# A nanobody against a DUF7304 domain-containing protein

The surface covered by the starting nanobody ran from the target's aromatic N-terminal segment across a face of strands, which carried both hydrophobic and acidic side chains, to the loops at its edge. The target was a DUF7304 domain-containing protein, possibly just one domain of it.

Target sequence: MSFSFYSKPQRLIKKSHGGVTIGLGNYDGTDLAYLNVAGYRNDADVLLTADELTDLIDQLTIIRNAMRETR

Starting nanobody: QVQLQESGGGLVQAGGSLRLSCAASGNTNNIVSMGWYRQAPGKEREFVAGIRSSGYTNYADSVKGRFTISRDNAKNTVYLQMNSLKPEDTAVYYCAVRNPPSSPDGDSPYYWGQGTQVTVSS

Predicted structure:
Amino acid sequence: MSFSFYSKPQRLIKKSHGGVTIGLGNYDGTDLAYLNVAGYRNDADVLLTADELTDLIDQLTIIRNAMRETR
Amino acid sequence: QVQLQESGGGLVQAGGSLRLSCAASGNTNNIVSMGWYRQAPGKEREFVAGIRSSGYTNYADSVKGRFTISRDNAKNTVYLQMNSLKPEDTAVYYCAVRNPPSSPDGDSPYYWGQGTQVTVSS
């Protein structure tokens, strides 16, 4: 079985030579999230289960809440 | 599976230009990047230019400023505009497509075209 997108992945965050792209697809009847992080010369991607995605969201929320506002 | 068809190669004099095309067909919804590699006789295949589905582009240092990659999303076709060609650009140019990982623990697979010859005479 092979992972396939339900729809084309979406560029979430744009940087000059990189960014973050997200997607959703199917692997053997199970929904998986796609995450790509791209830099200047390289990128990496992973497939995440719902539980892994939840863990990531929780940690990102903690980080966002810890960020100080710009003076 | 995705199928790739390259075109646009040929013989050109140094300083000239060529435009390569690569059309993807079949299961194109999974394509996360398209690009061009080249291989000269007796050398390893090397990266030339890539464009990700997000629109980001990347170039090998040897072609920056001379080559431009672009994509027609409606046709699932990528183009390589090659200007100011040099004899050292002579190679077989291969279109490549990268998909997402096939499984949670798998690698991202590449699919290759058959190649198109570019020959730059002095």
């Amino acid at each position: 079985m092979s992972f396939s997108f339900y729809s084309k992945p979406q560029r979430l965050i744009k940087k000059s030579h990189g960014g973050v792209t997200i997607g959703l697809g199917n692997y053997d009847g199970t929904d998986l999230a796609y995450l790509n992080v791209a830099g200047y010369r390289n990128d990496a991607d992973v497939l995440l289960t719902a539980d892994e995605l939840t863990d990531l969201i929780d940690q990102l929320t903690i980080i966002r809440n810890a960020m100080r506002e710009t003076r | 599976q995705v199928q790739l068809q390259e075109s646009g190669g040929g013989l050109v004099q140094a300083g000239g230009s060529l435009r390569l095309s690569c059309a993807a067909s079949g299961n194109t919804n999974n394509i996360v990047s398209m690009g061009w590699y080249r291989q000269a006789p007796g050398k390893e295949r090397e990266f030339v230019a890539g464009i990700r589905s997000s629109g980001y582009t990347n170039y090998a240092d040897s072609v920056k400023g001379r080559f431009t990659i672009s994509r027609d999303n409606a046709k699932n076709t990528v183009y390589l505009q090659m200007n100011s060609l040099k004899p050292e650009d002579t190679a077989v140019y291969y279109c490549a497509v990268r998909n997402p990982p096939s499984s949670p623990d798998g690698d991202s697979p590449y699919y290759w075209g058959q190649g198109t010859q570019v020959t730059v005479s002095s």

Every structure and effect described here was computed, not measured. Numbering is sequential along each chain, without antibody conventions. Each round modified the best design so far, the template, and was compared with it.

## CDR2 and the N-terminal segment

Round 1 changed Y to I at position 56, N to L at 58 and S to T at 102. Binder Y56 had rested on target R11 and G18, N58 had grazed Y40 and R41, and S102 had made a backbone hydrogen bond with F3. The modeled complex suggested little change in binding, so the template stayed. I56 lay against target R11, G18, G19 and A38, L58 remained peripheral, and T102 kept the backbone bond.

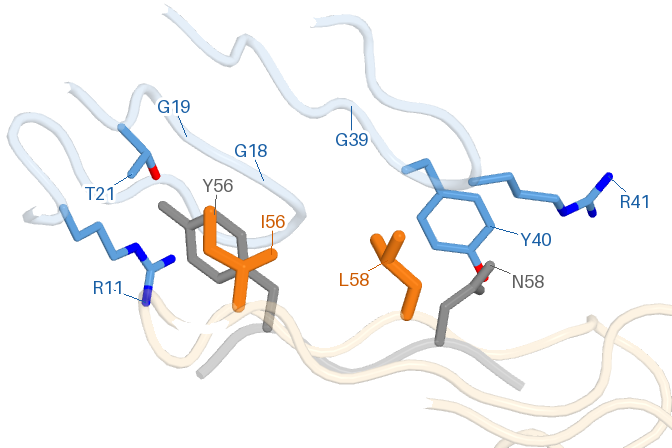
Y to I at 56 and N to L at 58 near target R11, G18 and Y40, with old side chains gray, new ones orange and target residues blue. The close-ups each come from a single predicted structure, whose polar contacts are dashed; the description keeps to bonds found in a majority of the models.

Round 2 changed N to G at position 30 and P to V at 101. The asparagine had hydrogen-bonded to the backbone of target F3 and F5, and the proline had sat on Y34, D45 and L47. The variant was predicted to bind far less strongly, and no reliable pose emerged. Lost hydrogen bonds or a more flexible CDR3 could each have been responsible.

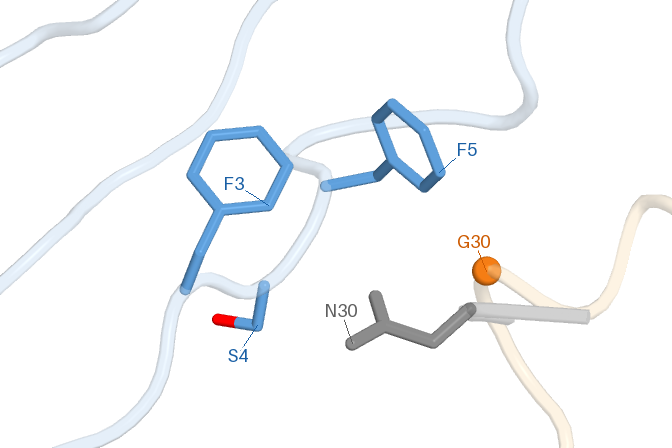
N to G at 30, overlaid on the template's pose, beside target F3, S4 and F5.

Round 3 changed S to W at position 54, which had touched only target R11, and S to A at 102, the backbone partner of F3. The model expected improved binding, and this became the template. W54 spread across target P9, R11, T21 and N36 and hydrogen-bonded to T21, while A102 kept the backbone bond. The indole probably covered surface that serine could not reach, though this round did not separate the substitutions.

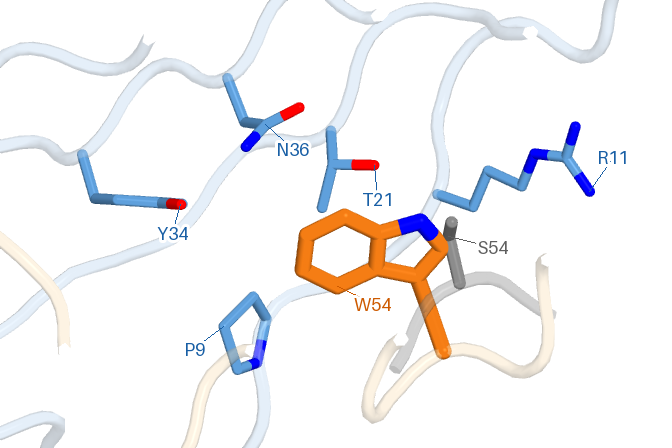
S to W at 54 with target P9, R11, T21, Y34 and N36.

Round 4 changed Y to S at position 56, where the ring had leaned on target R11, H17 and G18 and bonded to the H17 backbone. I read the prediction as a gain for binding, and the serine was carried forward. It scarcely reached R11, although binder R52 now contacted target D43. Perhaps tyrosine had been awkward beside the new tryptophan; the contacts alone did not explain the gain.

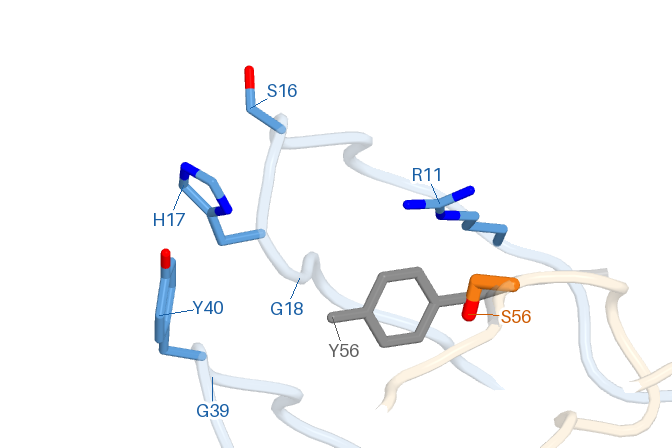
Y to S at 56 near target R11, H17 and G18.

## CDR3 and the strand face

Round 5 changed P to L at position 100 and S to K at 103. The proline had nestled among target F3, F5 and Y34, and the serine had touched Y27. Predicted affinity fell sharply, and the model could not place the binder with confidence. Proline both restrains a loop and stacks well on aromatic rings, so its loss was a plausible cause, but so was the long, charged lysine.

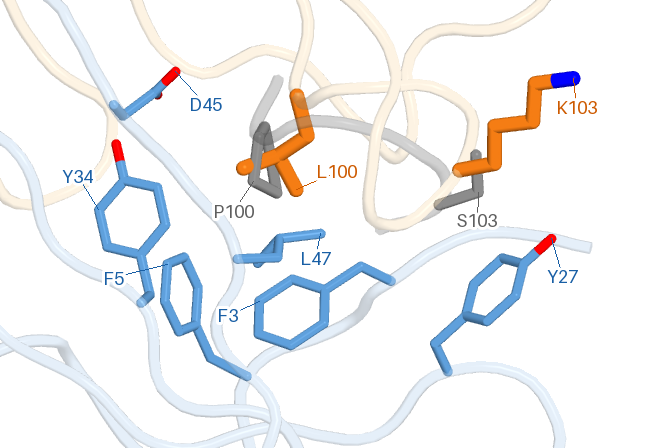
P to L at 100 and S to K at 103, with target F3, F5, Y27 and Y34.

Round 6 changed S to N at position 108, a hydrogen-bond partner of target D45. The modeled complex suggested tighter binding, making this the new template. N108 kept that bond, and binder N58 gained one to the backbone of target R41. The longer amide may have met the carboxylate more comfortably.

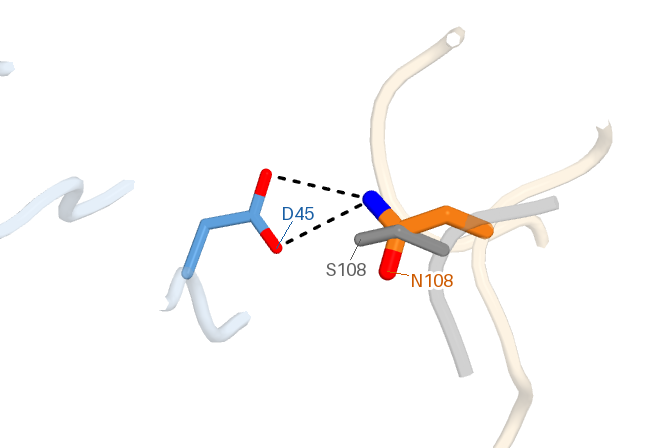
S to N at 108 beside target D45.

Round 7 changed V to I at position 32 and P to F at both 100 and 101. The valine had touched target F5 and Y34, and the prolines had together covered F3, F5, Y34, D45 and L47. This variant was expected to bind much more weakly, and it had no dependable pose. The added bulk may have overfilled a close-fitting patch.

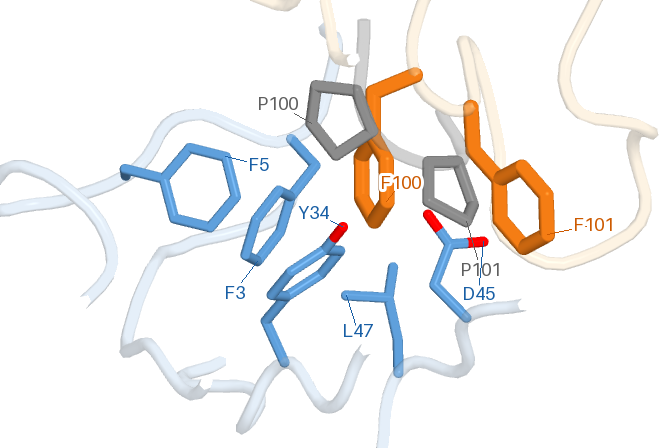
P to F at 100 and 101, with target F3, F5, Y34, D45 and L47.

## The margins of the site

Round 8 changed Y to N at position 59, which had no persistent target contact. The model expected essentially unaltered binding, and the tyrosine stayed. N59 only brushed target Y40, consistent with a position that contributed little.

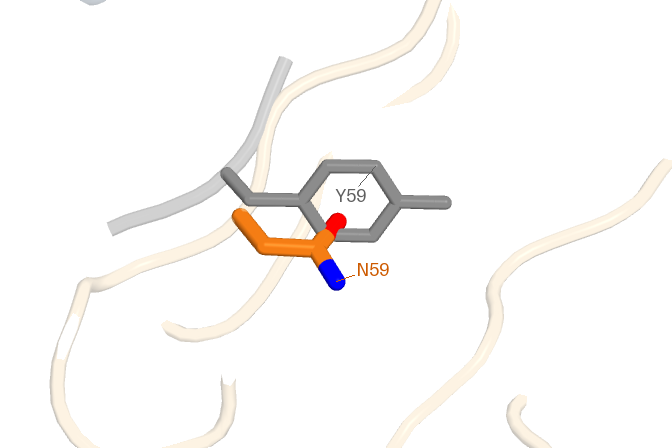
Y to N at 59, with no target residue close enough to draw.

Round 9 changed N to F at position 29, previously in glancing contact with target F5. I took the prediction as a large loss for binding, even though the new ring settled against target S7 and K8. Those contacts did not explain the loss; possibly the ring disturbed CDR1 next to binder N30.

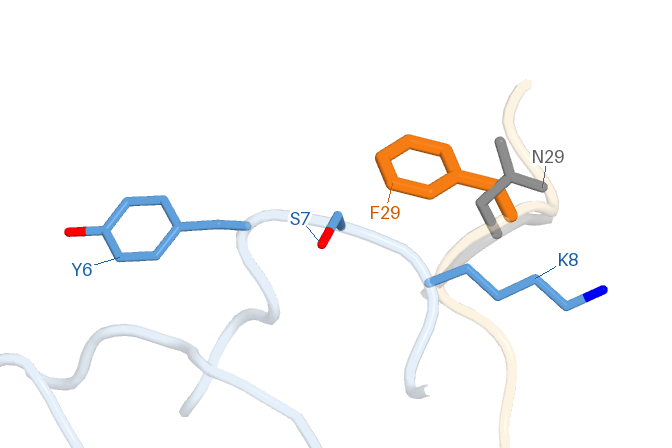
N to F at 29 near target Y6, S7 and K8, with the old binder overlaid on the new pose.

## The acidic patch and its neighbors

Round 10 changed V to L at position 32, R to N at 98 and N to K at 108. The valine had contacted target F5 and Y34, the arginine had formed salt bridges with D43 and D45, and the asparagine had bonded to D45. Predicted affinity dropped steeply. The leucine kept the valine's contacts and K108 paired with target D45, but N98 made no lasting contact, and binder W54 lost its bond to target T21. I suspected the missing arginine most, although it was never replaced alone.

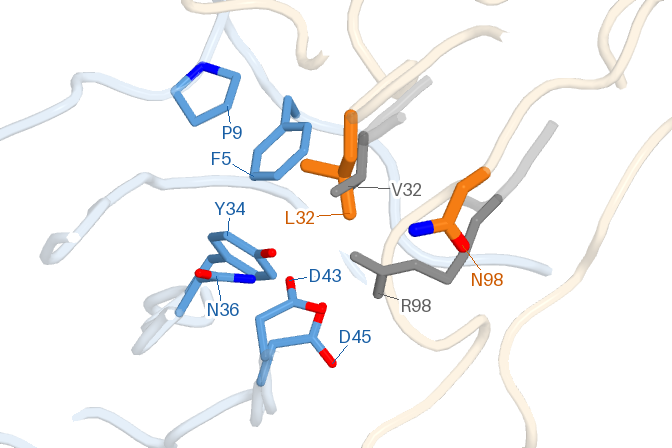
V to L at 32 and R to N at 98, with target F5, Y34, D43 and D45.

Round 11 changed S to D at position 53, P to D at 101 and P to S at 104. The serine had skimmed target K8 and P9, P101 had lain on Y34, D45 and L47, and P104 on Y27 and L32. The model suggested much looser binding and offered no trustworthy pose. A carboxylate beside target D45 may have been repelled, and removing prolines may have slackened the loop.

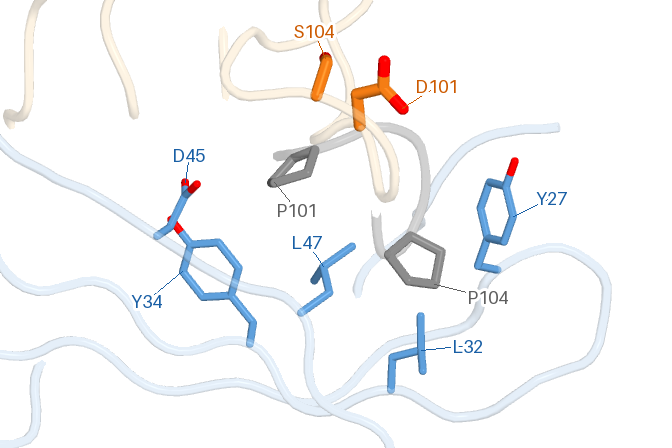
P to D at 101 and P to S at 104, with target Y27, L32, Y34, D45 and L47.

## Across the strands to the edge loops

Round 12 changed W to S at position 54, N to D at 58 and A to G at 102. The tryptophan had covered target P9, R11, T21, Y34 and N36, while the other two had bonded to the backbones of R41 and F3, respectively. The variant was predicted to bind far less strongly, and its placement was uncertain. Lost packing, a new charge and a flexible glycine could all have contributed.

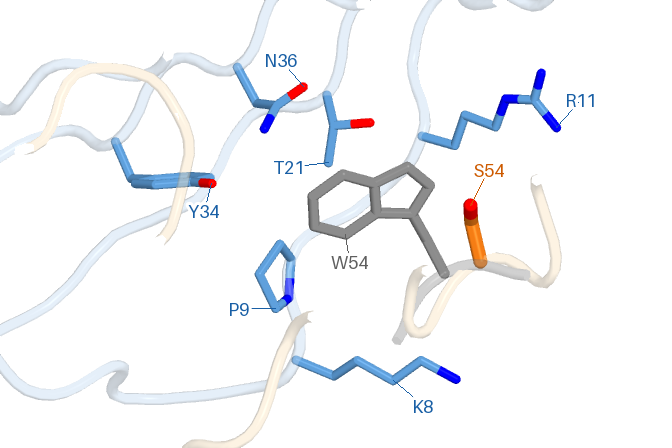
W to S at 54, overlaid on the template's pose, with target P9, R11, T21, Y34 and N36.

Round 13 changed only P to F at position 101, over target Y34, D45 and L47. The model expected greatly diminished binding and found no convincing pose. This substitution was thus damaging by itself. Together with the variants carrying valine or aspartate here, it suggested a need for proline's compact shape and constrained backbone.

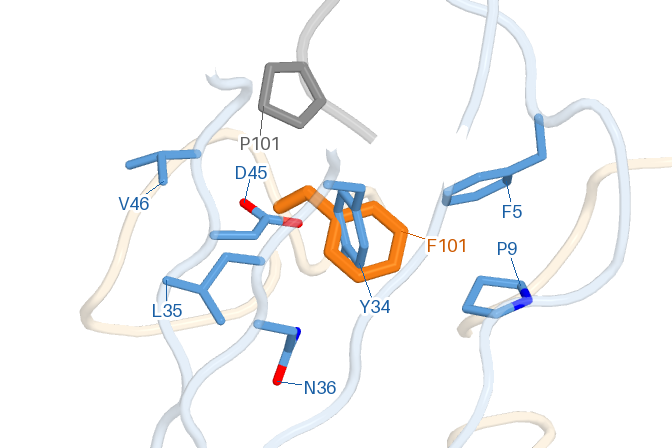
P to F at 101, overlaid on the template's pose, near target Y34, N36 and D45.

Round 14 changed only W to S at position 54, in the patch around target T21. To my eye the prediction was a plain loss for binding. S54 touched only target R11, and binder D61 lost its salt bridge to target R41. This isolated the tryptophan's value, and the milder loss than in round 12 implied that the other substitutions there had added harm.

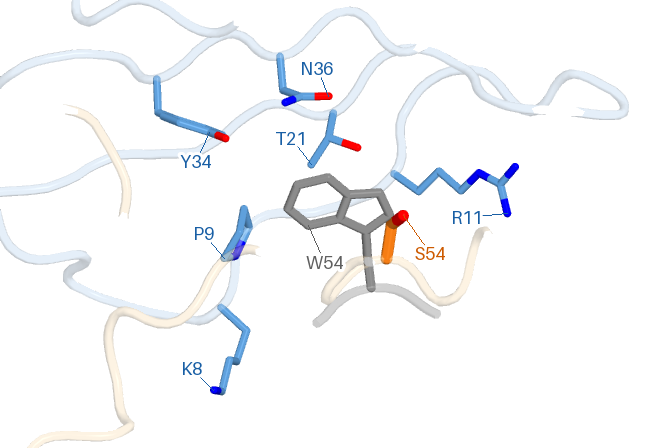
W to S at 54 with target P9, R11, T21, Y34 and N36.

Round 15 changed N to A at position 58, which had bonded to the backbone of target R41. Predicted affinity was about level, so the template was kept. A58 rested on target Y40, and binder R52 bonded to the backbone of target G39, so the asparagine's bond appeared replaceable.

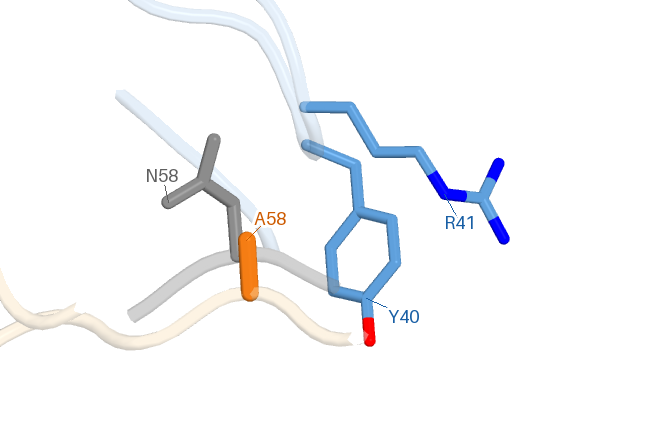
N to A at 58 beside target Y40 and R41.

Round 16 changed R to Y at position 52, S to L at 56 and D to Y at 107. The arginine had formed a salt bridge with target D43, the serine had hardly touched R11, and the aspartate had no regular contact. The modeled complex suggested tighter binding, and all three were kept. Y52 lay against target D43 and hydrogen-bonded to it, L56 met R11 and G18, and Y107 stayed clear of the target. Binder D61 gained a bond to target Y40, while R98 lost its bridge to D45. Better packing along CDR2 may have helped, but no substitution could be credited individually.

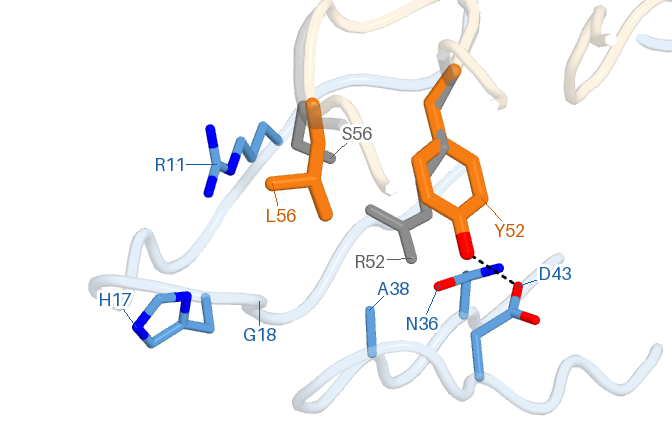
R to Y at 52 and S to L at 56, with target R11, G18 and D43.

## The assembled interface

The round 16 design was the best overall, with a confidently modeled interface and predicted binding far stronger than the start's. It differed from the start by Y52, W54, L56, A102, Y107 and N108.

Its sequence: QVQLQESGGGLVQAGGSLRLSCAASGNTNNIVSMGWYRQAPGKEREFVAGIYSWGLTNYADSVKGRFTISRDNAKNTVYLQMNSLKPEDTAVYYCAVRNPPASPDGYNPYYWGQGTQVTVSS

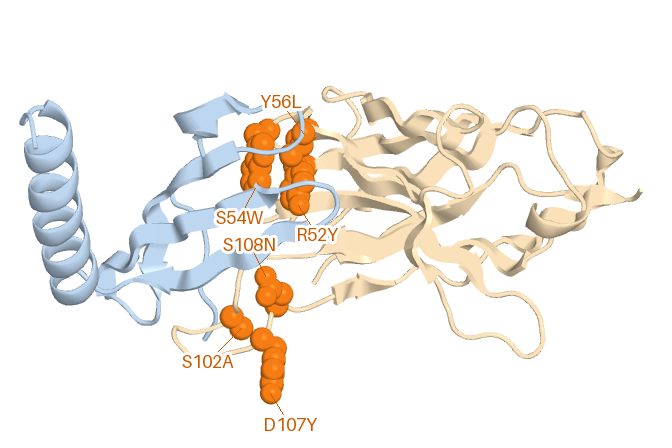
The whole final complex, with the target pale blue, the binder pale orange and side chains that differ from the start as orange spheres.

The predictions favored a compact, proline-rich CDR3, with binder P100, P101 and P104 against the target's aromatic and aliphatic side chains, and V32 beside them. Binder N30 and the backbone at 102 held the target's N-terminal segment through hydrogen bonds. They also favored tryptophan at binder 54, over target P9, R11 and T21. The acidic patch suited a cation or hydrogen-bond donors: binder R98 and Y52 for target D43, and N108 for D45. Framework D61 and K64 engaged the target loop at Y40 and R41.

Binder positions 56, 58 and 59 looked more permissive. The models argued against phenylalanine at 29 or 101 and against shrinking 54 to serine. On the weaker evidence of combined substitutions, they also discouraged removing N30, R98 or the other CDR3 prolines.